How can a binder grip a helix on which greasy and negatively charged side chains lie side by side? It has to cover the nonpolar surface without leaving the carboxylates short of water or polar partners. That is the problem this site on the flagellar protein FliT, from Halomonadaceae, poses for a nanobody. All structures and binding outcomes here are computed predictions, and none comes from an assay.

Target sequence: MTQEQVLDAYESLRERSNRMLEWARLEDWDSLVNEESRYVIEVERLSKLDPGLSLDVTQQERKAELLEQILEQDMEIRQRLVERRDALSELIGVSQRKRDLNRAYRPLGKVSHLPKGRT

Starting nanobody: EVQLLESGGGEVQPGGSLRLSCAASGFTVSSAIMSWYRQAPGKQREWVSHIFRSGNKFYAESVKGRFTISRDNAKNTLYLQMSSLRAEDTAVYYCARISVNLLGIYEVWGQGTLVTVKP

In silico complex, binder last:
Amino acid sequence: MTQEQVLDAYESLRERSNRMLEWARLEDWDSLVNEESRYVIEVERLSKLDPGLSLDVTQQERKAELLEQILEQDMEIRQRLVERRDALSELIGVSQRKRDLNRAYRPLGKVSHLPKGRT
Amino acid sequence: EVQLLESGGGEVQPGGSLRLSCAASGFTVSSAIMSWYRQAPGKQREWVSHIFRSGNKFYAESVKGRFTISRDNAKNTLYLQMSSLRAEDTAVYYCARISVNLLGIYEVWGQGTLVTVKP
């Protein structure tokens, strides 16, 4: 991929992450779940992109800004999903342990599986 | 030559409080994603908290409500205020700066400060 194609792919990913965040804020879990698999595929593709392509300083700064926005949005999406799971557990009185929610989510470009919404 | 120097660790009773400091040099803490991690003996390093350039803060579920990340731009220092400490919080705590570039996620780490919560 060219340098421009890489930056356009990061911009596209940021836009998808923003749509997912909007759906999480609106509690539209069906829309969020429908987009999750495409989001994960795009993140993995970009995380493997271009050990051999050189960006200039301005392009590196733009990529860093886009990735920071993506990571920040992902952190809020995950936080809202955890809050939803906790609220559902309280409502139905089931003491389902929140065990696998303690997996560290790092700004490494690596995406942990987002918990699926409940129907 | 980026450097991070943690301090403020020590021994504390359960339920006690500590404030960790991370003095930064070679960059401005407000211009980066700053983080705390911890590693208990014999365990993998675990993410604790992030503060993004925007000022948005995120916490691991195990510390949410008990720990607060903050920064003082005038002193170029990152803080972790820990309260309601438990035996499972015993670990070496590391300050980190998170950077993103073409080669992936780049982390600069401090040497760590030990926190021991006596049983």

Residues are numbered sequentially along each chain, not by an antibody scheme. The nanobody's binding loops, CDR1 to CDR3, start out mainly against the target's stretch from Leu67 to Glu76. Each mutant is compared with its parent, the best design so far.

## Mutant 1: Ile105→Leu

What follows when Ile105→Leu moves a side-chain branch in the binder's CDR3?

Result: The substitution is predicted to be deleterious, and the parent stays. Ile105 has no steady target contact in this parent, yet the mutant cannot be placed reliably on the target. The contacts do not explain why.

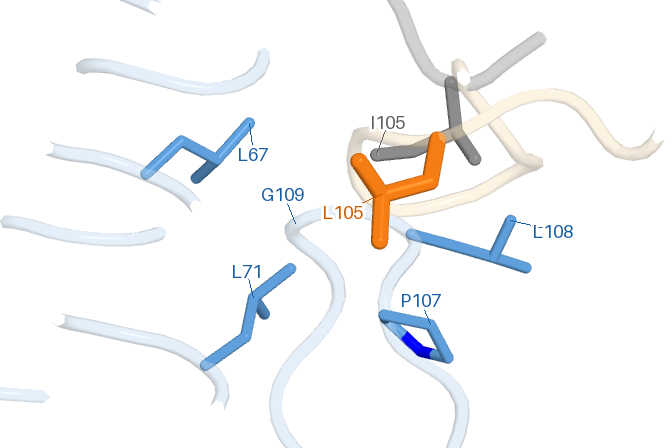
Ile105→Leu laid onto the parent's pose near target Leu67, Leu71 and Leu108, with the old side chain gray, the new one orange and target residues blue. The close-ups each come from a single predicted structure, whose polar contacts are dashed; the description keeps to bonds found in a majority of the models.

## Mutant 2: Phe52→Lys

How does Phe52→Lys, trading a CDR2 ring for a positive charge, fare?

Result: It is computed to be strongly unfavorable and is dropped. The ring lies against target Leu71, Glu72 and Met75, whereas the lysine mutant finds no dependable binding mode. Even beside a glutamate, a flexible charged chain probably cannot replace that broad nonpolar face.

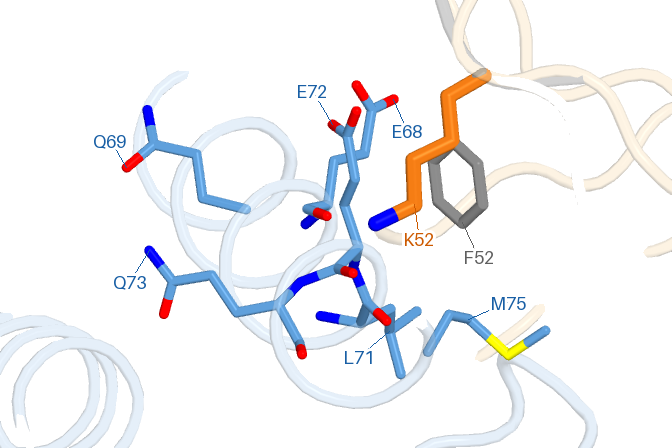
Phe52→Lys on the parent's pose, with target Glu68, Leu71, Glu72 and Met75.

## Mutant 3: Asn56→Arg

What does a longer, charged side chain do in CDR2, with Asn56→Arg?

Result: The predicted effect is neutral, so the parent stays. Asn56 rests against target Glu72 and hydrogen-bonds to it. Arginine forms a salt bridge with the same residue in a different pose, apparently exchanging one polar interaction for another of similar worth.

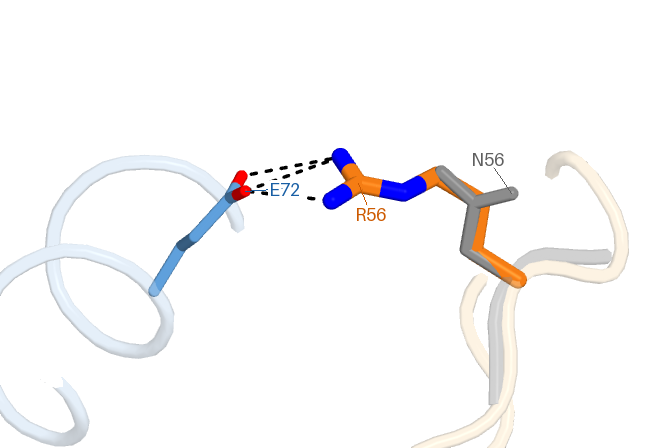
Asn56→Arg beside target Glu72, with the parent laid onto the new pose.

## Mutant 4: Arg53→Asn

What about the opposite exchange elsewhere in CDR2, Arg53→Asn?

Result: This is predicted to be strongly deleterious and is not kept. Arg53 makes a salt bridge with target Glu68, and the mutant has no trustworthy placement. Asparagine is probably too short, and lacks the charge, to stand in.

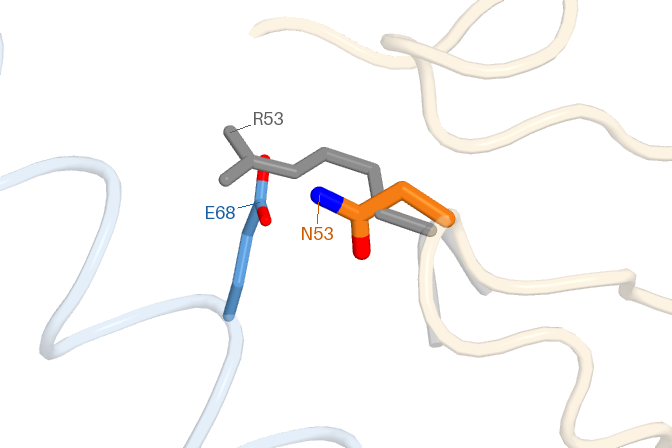
Arg53→Asn on the parent's pose, with target Glu68.

## Mutant 5: His50→Tyr

How does a larger ring, from His50→Tyr, affect the binder's CDR2?

Result: It is computed to be neutral, and histidine stays. His50 touches target Met75, while tyrosine reaches both Met75 and Leu71 in a different pose. Wider contact does not necessarily improve a design.

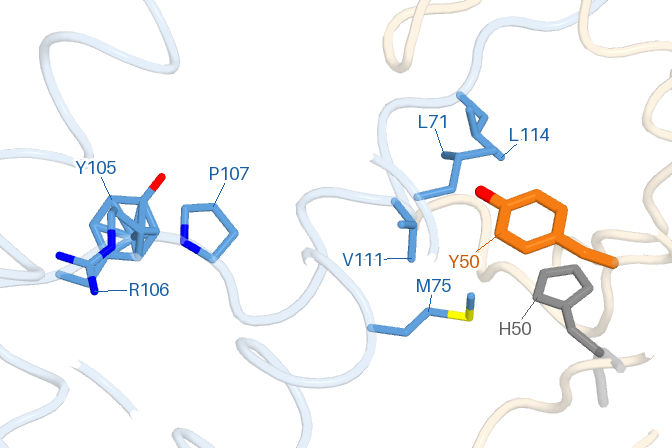
His50→Tyr with target residues including Leu71, Met75 and Pro107.

## Mutant 6: Arg53→His

What happens when Arg53→His puts an imidazole ring in CDR2?

Result: The prediction is strongly unfavorable, and arginine stays. The parent's salt bridge to target Glu68 gives way to a complex too uncertain to interpret. Histidine is shorter and mostly uncharged at neutral pH, which suggests the same shortcoming as asparagine.

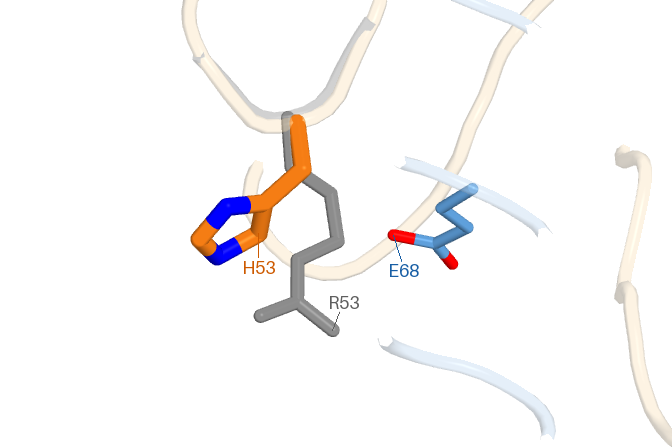
Arg53→His on the parent's pose, with target Glu68.

## Mutant 7: Leu103→Gly

What comes of removing a CDR3 side chain through Leu103→Gly?

Result: The substitution is predicted to be beneficial, and this mutant becomes the parent. Neither residue holds a steady target contact, so direct contacts offer no explanation. The pose shifts, perhaps because glycine allows backbone shapes that leucine resists.

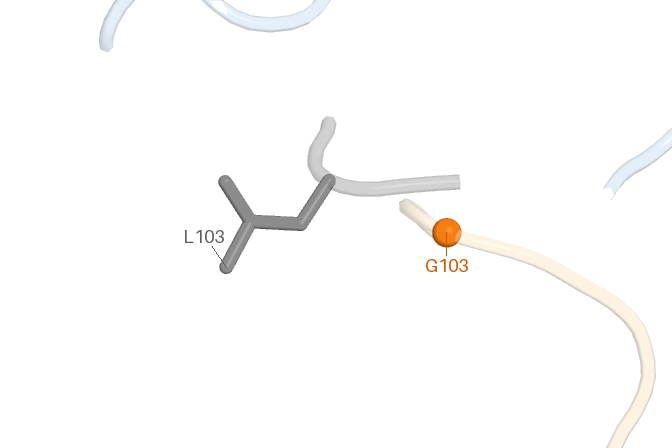
Leu103→Gly, with no target residue near enough to be drawn.

## Mutant 8: Ile33→Val

How does the binder respond when Ile33→Val trims one carbon from CDR1?

Result: The change is computed to be favorable and is carried forward with Gly103. Both side chains lean on target Glu68, but the pose shifts and binder Leu102 now nestles against target Tyr10, Leu46 and Ser47. The gain may therefore arise in a different loop from the substitution.

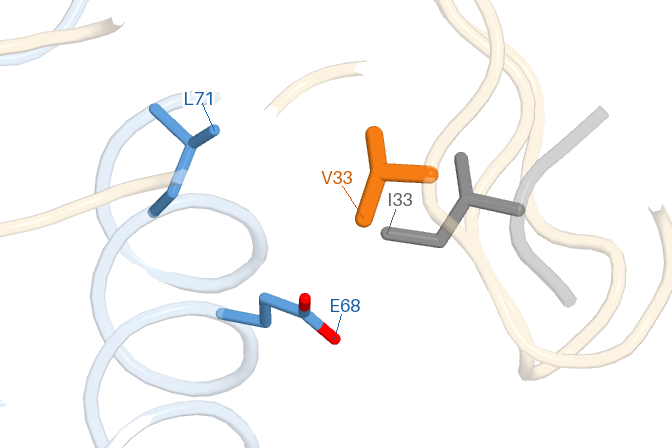
Ile33→Val with target Glu68 and Leu71.

## Mutant 9: Val100→Lys

What does a positive charge in CDR3 bring, by way of Val100→Lys?

Result: It is predicted to be deleterious and is set aside. Valine meets target Leu67, Glu68 and Leu108. Lysine, in a different pose, keeps only Leu67 and gains no salt bridge, so a compact nonpolar group seems better suited to these leucines.

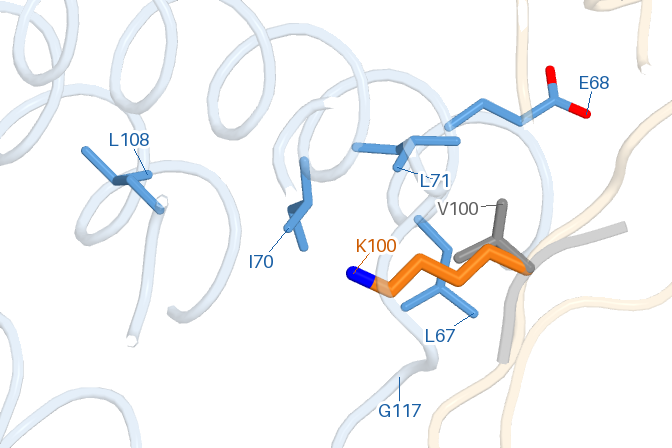
Val100→Lys with target Leu67, Glu68, Leu71 and Leu108.

## Mutant 10: Gly104→Ala

What is the effect of adding a methyl group to CDR3 with Gly104→Ala?

Result: The computed effect is unfavorable, so glycine stays. Its faint contact with target Lys110 disappears as the pose shifts. Binder Asn101 gains a hydrogen bond to target Lys63, but binder Val100, Ile105 and Tyr106 lose target Glu68, Leu71 and Leu114, respectively. Those losses plausibly outweigh the gain.

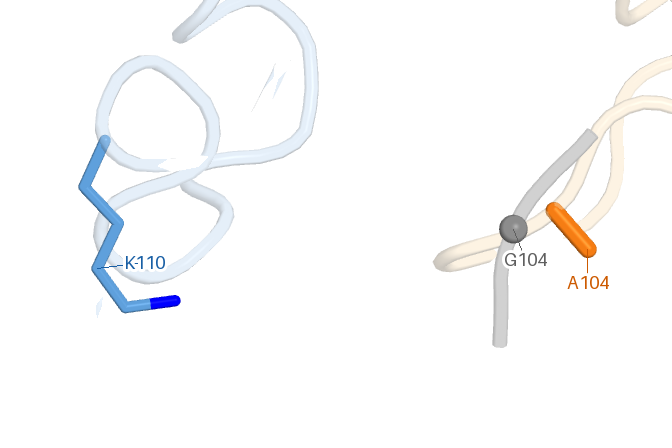
Gly104→Ala with target Lys110.

## Mutant 11: Arg53→Pro

How does Arg53→Pro, which constrains the CDR2 backbone, turn out?

Result: Proline is predicted to be strongly deleterious and is discarded. It cannot reproduce the salt bridge to target Glu68, and no convincing complex emerges. Backbone strain may contribute, but the loss of arginine's charge and reach is common to all three replacements.

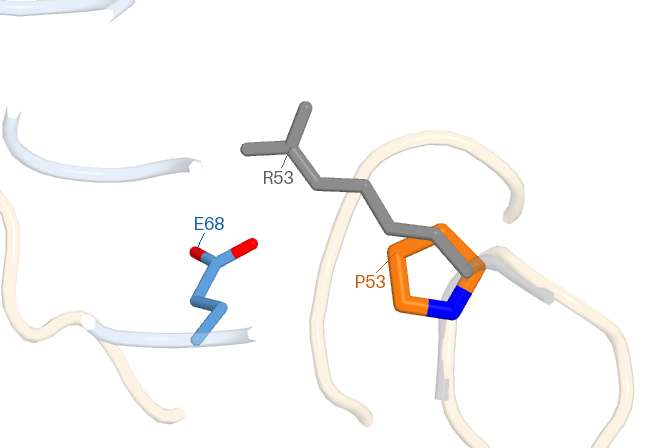
Arg53→Pro on the parent's pose, with target Glu68.

## Mutant 12: Gly103→Leu

With Val33 now in the binder, what does restoring a CDR3 leucine through Gly103→Leu do?

Result: The reversal is computed to be strongly unfavorable, and Gly103 remains. Glycine only grazes target Lys110, and leucine has no steady partner. As the pose shifts, however, binder Leu102 loses target Tyr10 and Leu46, and binder Val100 loses target Glu68. Position 103 appears to matter by positioning its neighbors.

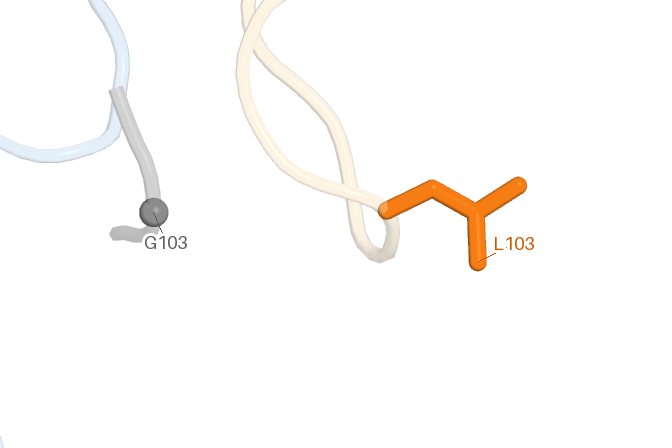
Gly103→Leu with the parent laid onto the new pose and no target residue close enough to draw.

## Mutant 13: Glu107→Pro

What follows when Glu107→Pro swaps a CDR3 acid for a rigid ring?

Result: Predicted to be beneficial, this mutant becomes the parent. Glutamate only brushes target Leu114, Lys116 and Gly117, and proline has no steady contact. In the shifted pose, binder Arg53 gains a salt bridge to target Glu65. That may more than repay the contacts that binder Val100 and Tyr106 lose with target Glu68 and Leu114.

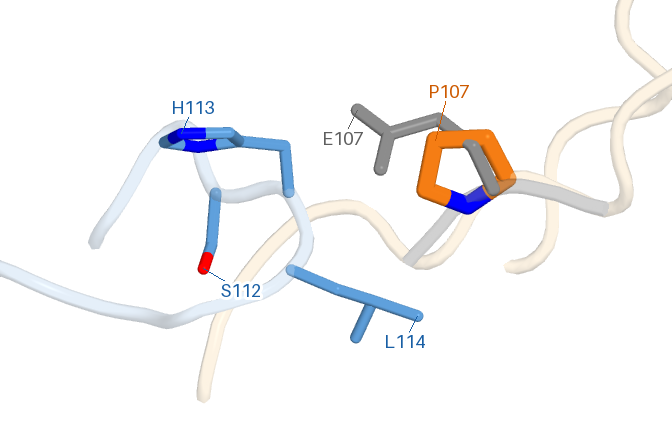
Glu107→Pro with target Ser112, His113 and Leu114.

## Mutant 14: Gly104→Ser

How does a small polar side chain, from Gly104→Ser, fare in CDR3?

Result: The prediction is neutral, and the parent stays. Glycine has no steady contact here, while serine skims target Gly109. The pose shifts, bringing binder Val100 against target Glu68 and binder Leu102 against target Val43. Alanine's result, in an earlier parent, thus does not mean that only glycine fits.

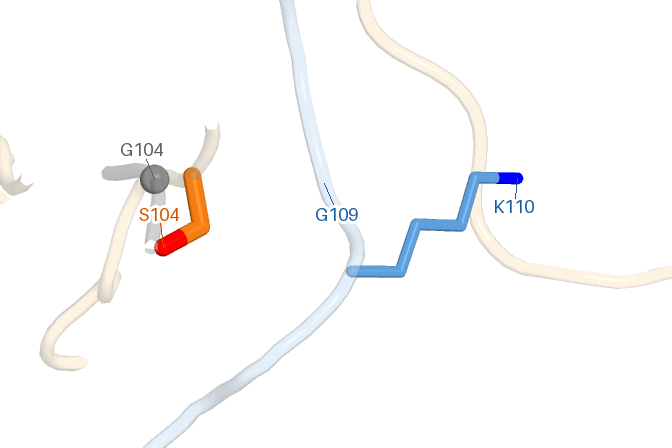
Gly104→Ser with target Gly109 and Lys110.

## Mutant 15: Asn101→Gln

What does lengthening a CDR3 amide with Asn101→Gln do?

Result: It is computed to be neutral and is not adopted. Asparagine lightly touches target Leu67, and glutamine grazes both Leu67 and Lys63, suggesting a peripheral position. Binder Val100 and Ile105 pick up target Glu68 and Val111, respectively, without clear benefit.

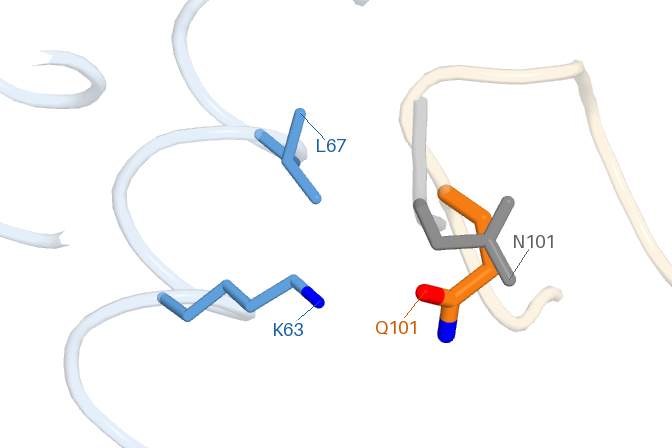
Asn101→Gln with target Lys63 and Leu67.

## Mutant 16: Phe58→Asn

What happens when Phe58→Asn exchanges a CDR2 ring for an amide?

Result: A strongly deleterious effect is predicted, so phenylalanine stays. It covers target Met75 and Glu76, while the mutant cannot be positioned with any certainty. Aromatic rings pair well with methionine, and a small polar group probably leaves that surface uncovered.

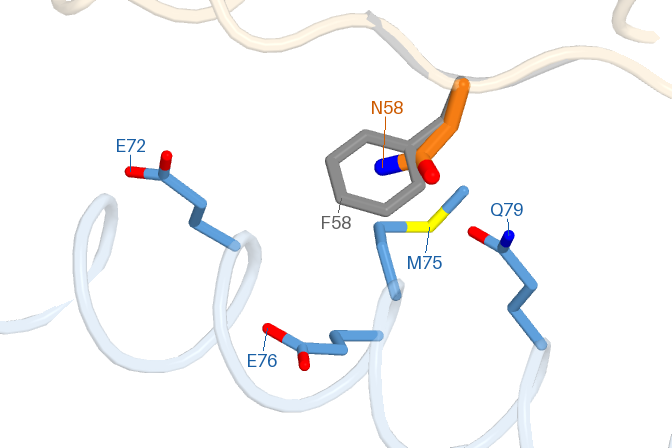
Phe58→Asn on the parent's pose, with target Glu72, Met75, Glu76 and Gln79.

## Mutant 17: Phe52→Tyr

How does the binder take an added hydroxyl in CDR2, from Phe52→Tyr?

Result: It is computed to be strongly unfavorable and is dropped. Both rings contact target Leu71, Glu72 and Met75, and binder Leu102 even gains target Leu67 as the pose shifts. The contacts do not explain the loss, although burying a polar group may be costly here, as with lysine.

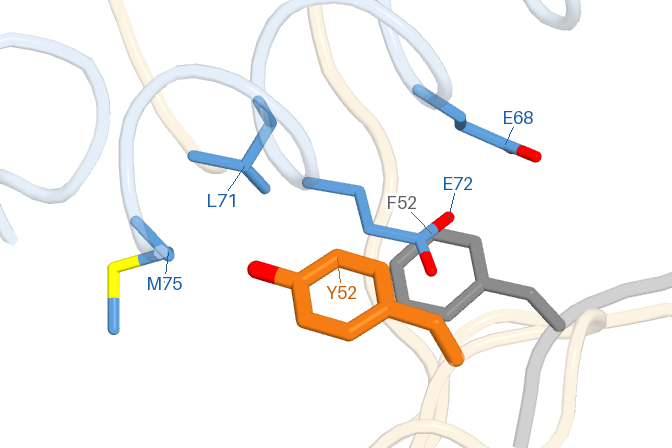
Phe52→Tyr with target Glu68, Leu71, Glu72 and Met75.

## Mutant 18: Ile105→Glu

What does a negative charge in CDR3 do, introduced by Ile105→Glu?

Result: The substitution is predicted to be neutral, and the parent stays. Isoleucine now lies against target Leu71, and glutamate keeps that contact in a shifted pose, perhaps through its methylene groups. Why leucine fares worse in the starting design remains unexplained.

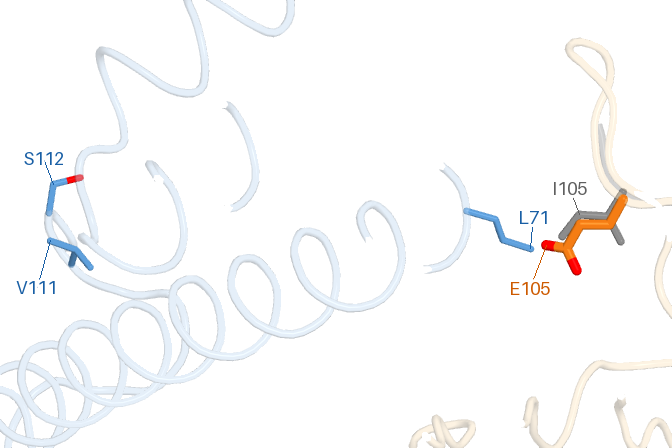
Ile105→Glu with target Leu71, Val111 and Ser112.

The best design overall carries Ile33→Val, Leu103→Gly and Glu107→Pro. It is predicted to be far more favorable than the start, with moderate confidence in its modelled interface.

Final nanobody: EVQLLESGGGEVQPGGSLRLSCAASGFTVSSAVMSWYRQAPGKQREWVSHIFRSGNKFYAESVKGRFTISRDNAKNTLYLQMSSLRAEDTAVYYCARISVNLGGIYPVWGQGTLVTVKP

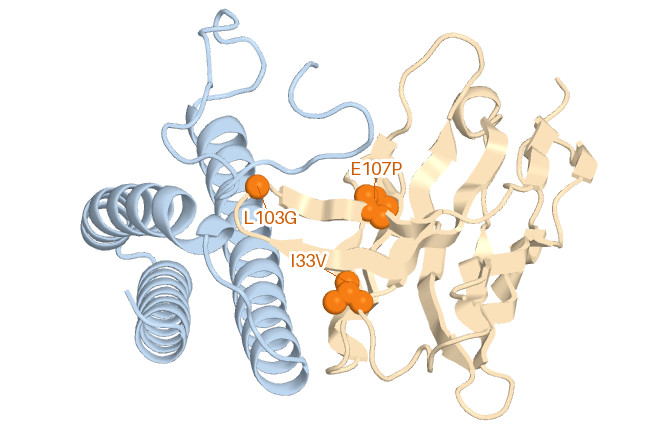
The final complex, with the target pale blue, the binder pale orange and side chains that differ from the start as orange spheres.

What, then, does this target want from a binder? The predictions favor a CDR2 that matches both sides of the helix's chemistry. Nonpolar rings at binder positions 52 and 58 cover the patch around target Leu71 and Met75, alongside binder Trp47 and His50. A long cation, binder Arg53, pairs with target Glu65 and Glu68. Hydrogen-bond donors at binder positions 54 and 56 meet target Glu72, with arginine tolerated at 56.

Elsewhere in the binder, the predictions favor compact valines at 33 and 100, and Leu102 sits against target Tyr10, Leu46 and Ser47. The binder's Gly103 and Pro107 seem to help through loop shape and pose rather than direct contact. The binder changes to avoid, as computed, are replacing Arg53, putting polar groups at 52 or 58, placing lysine at 100 and returning a bulky leucine to 103.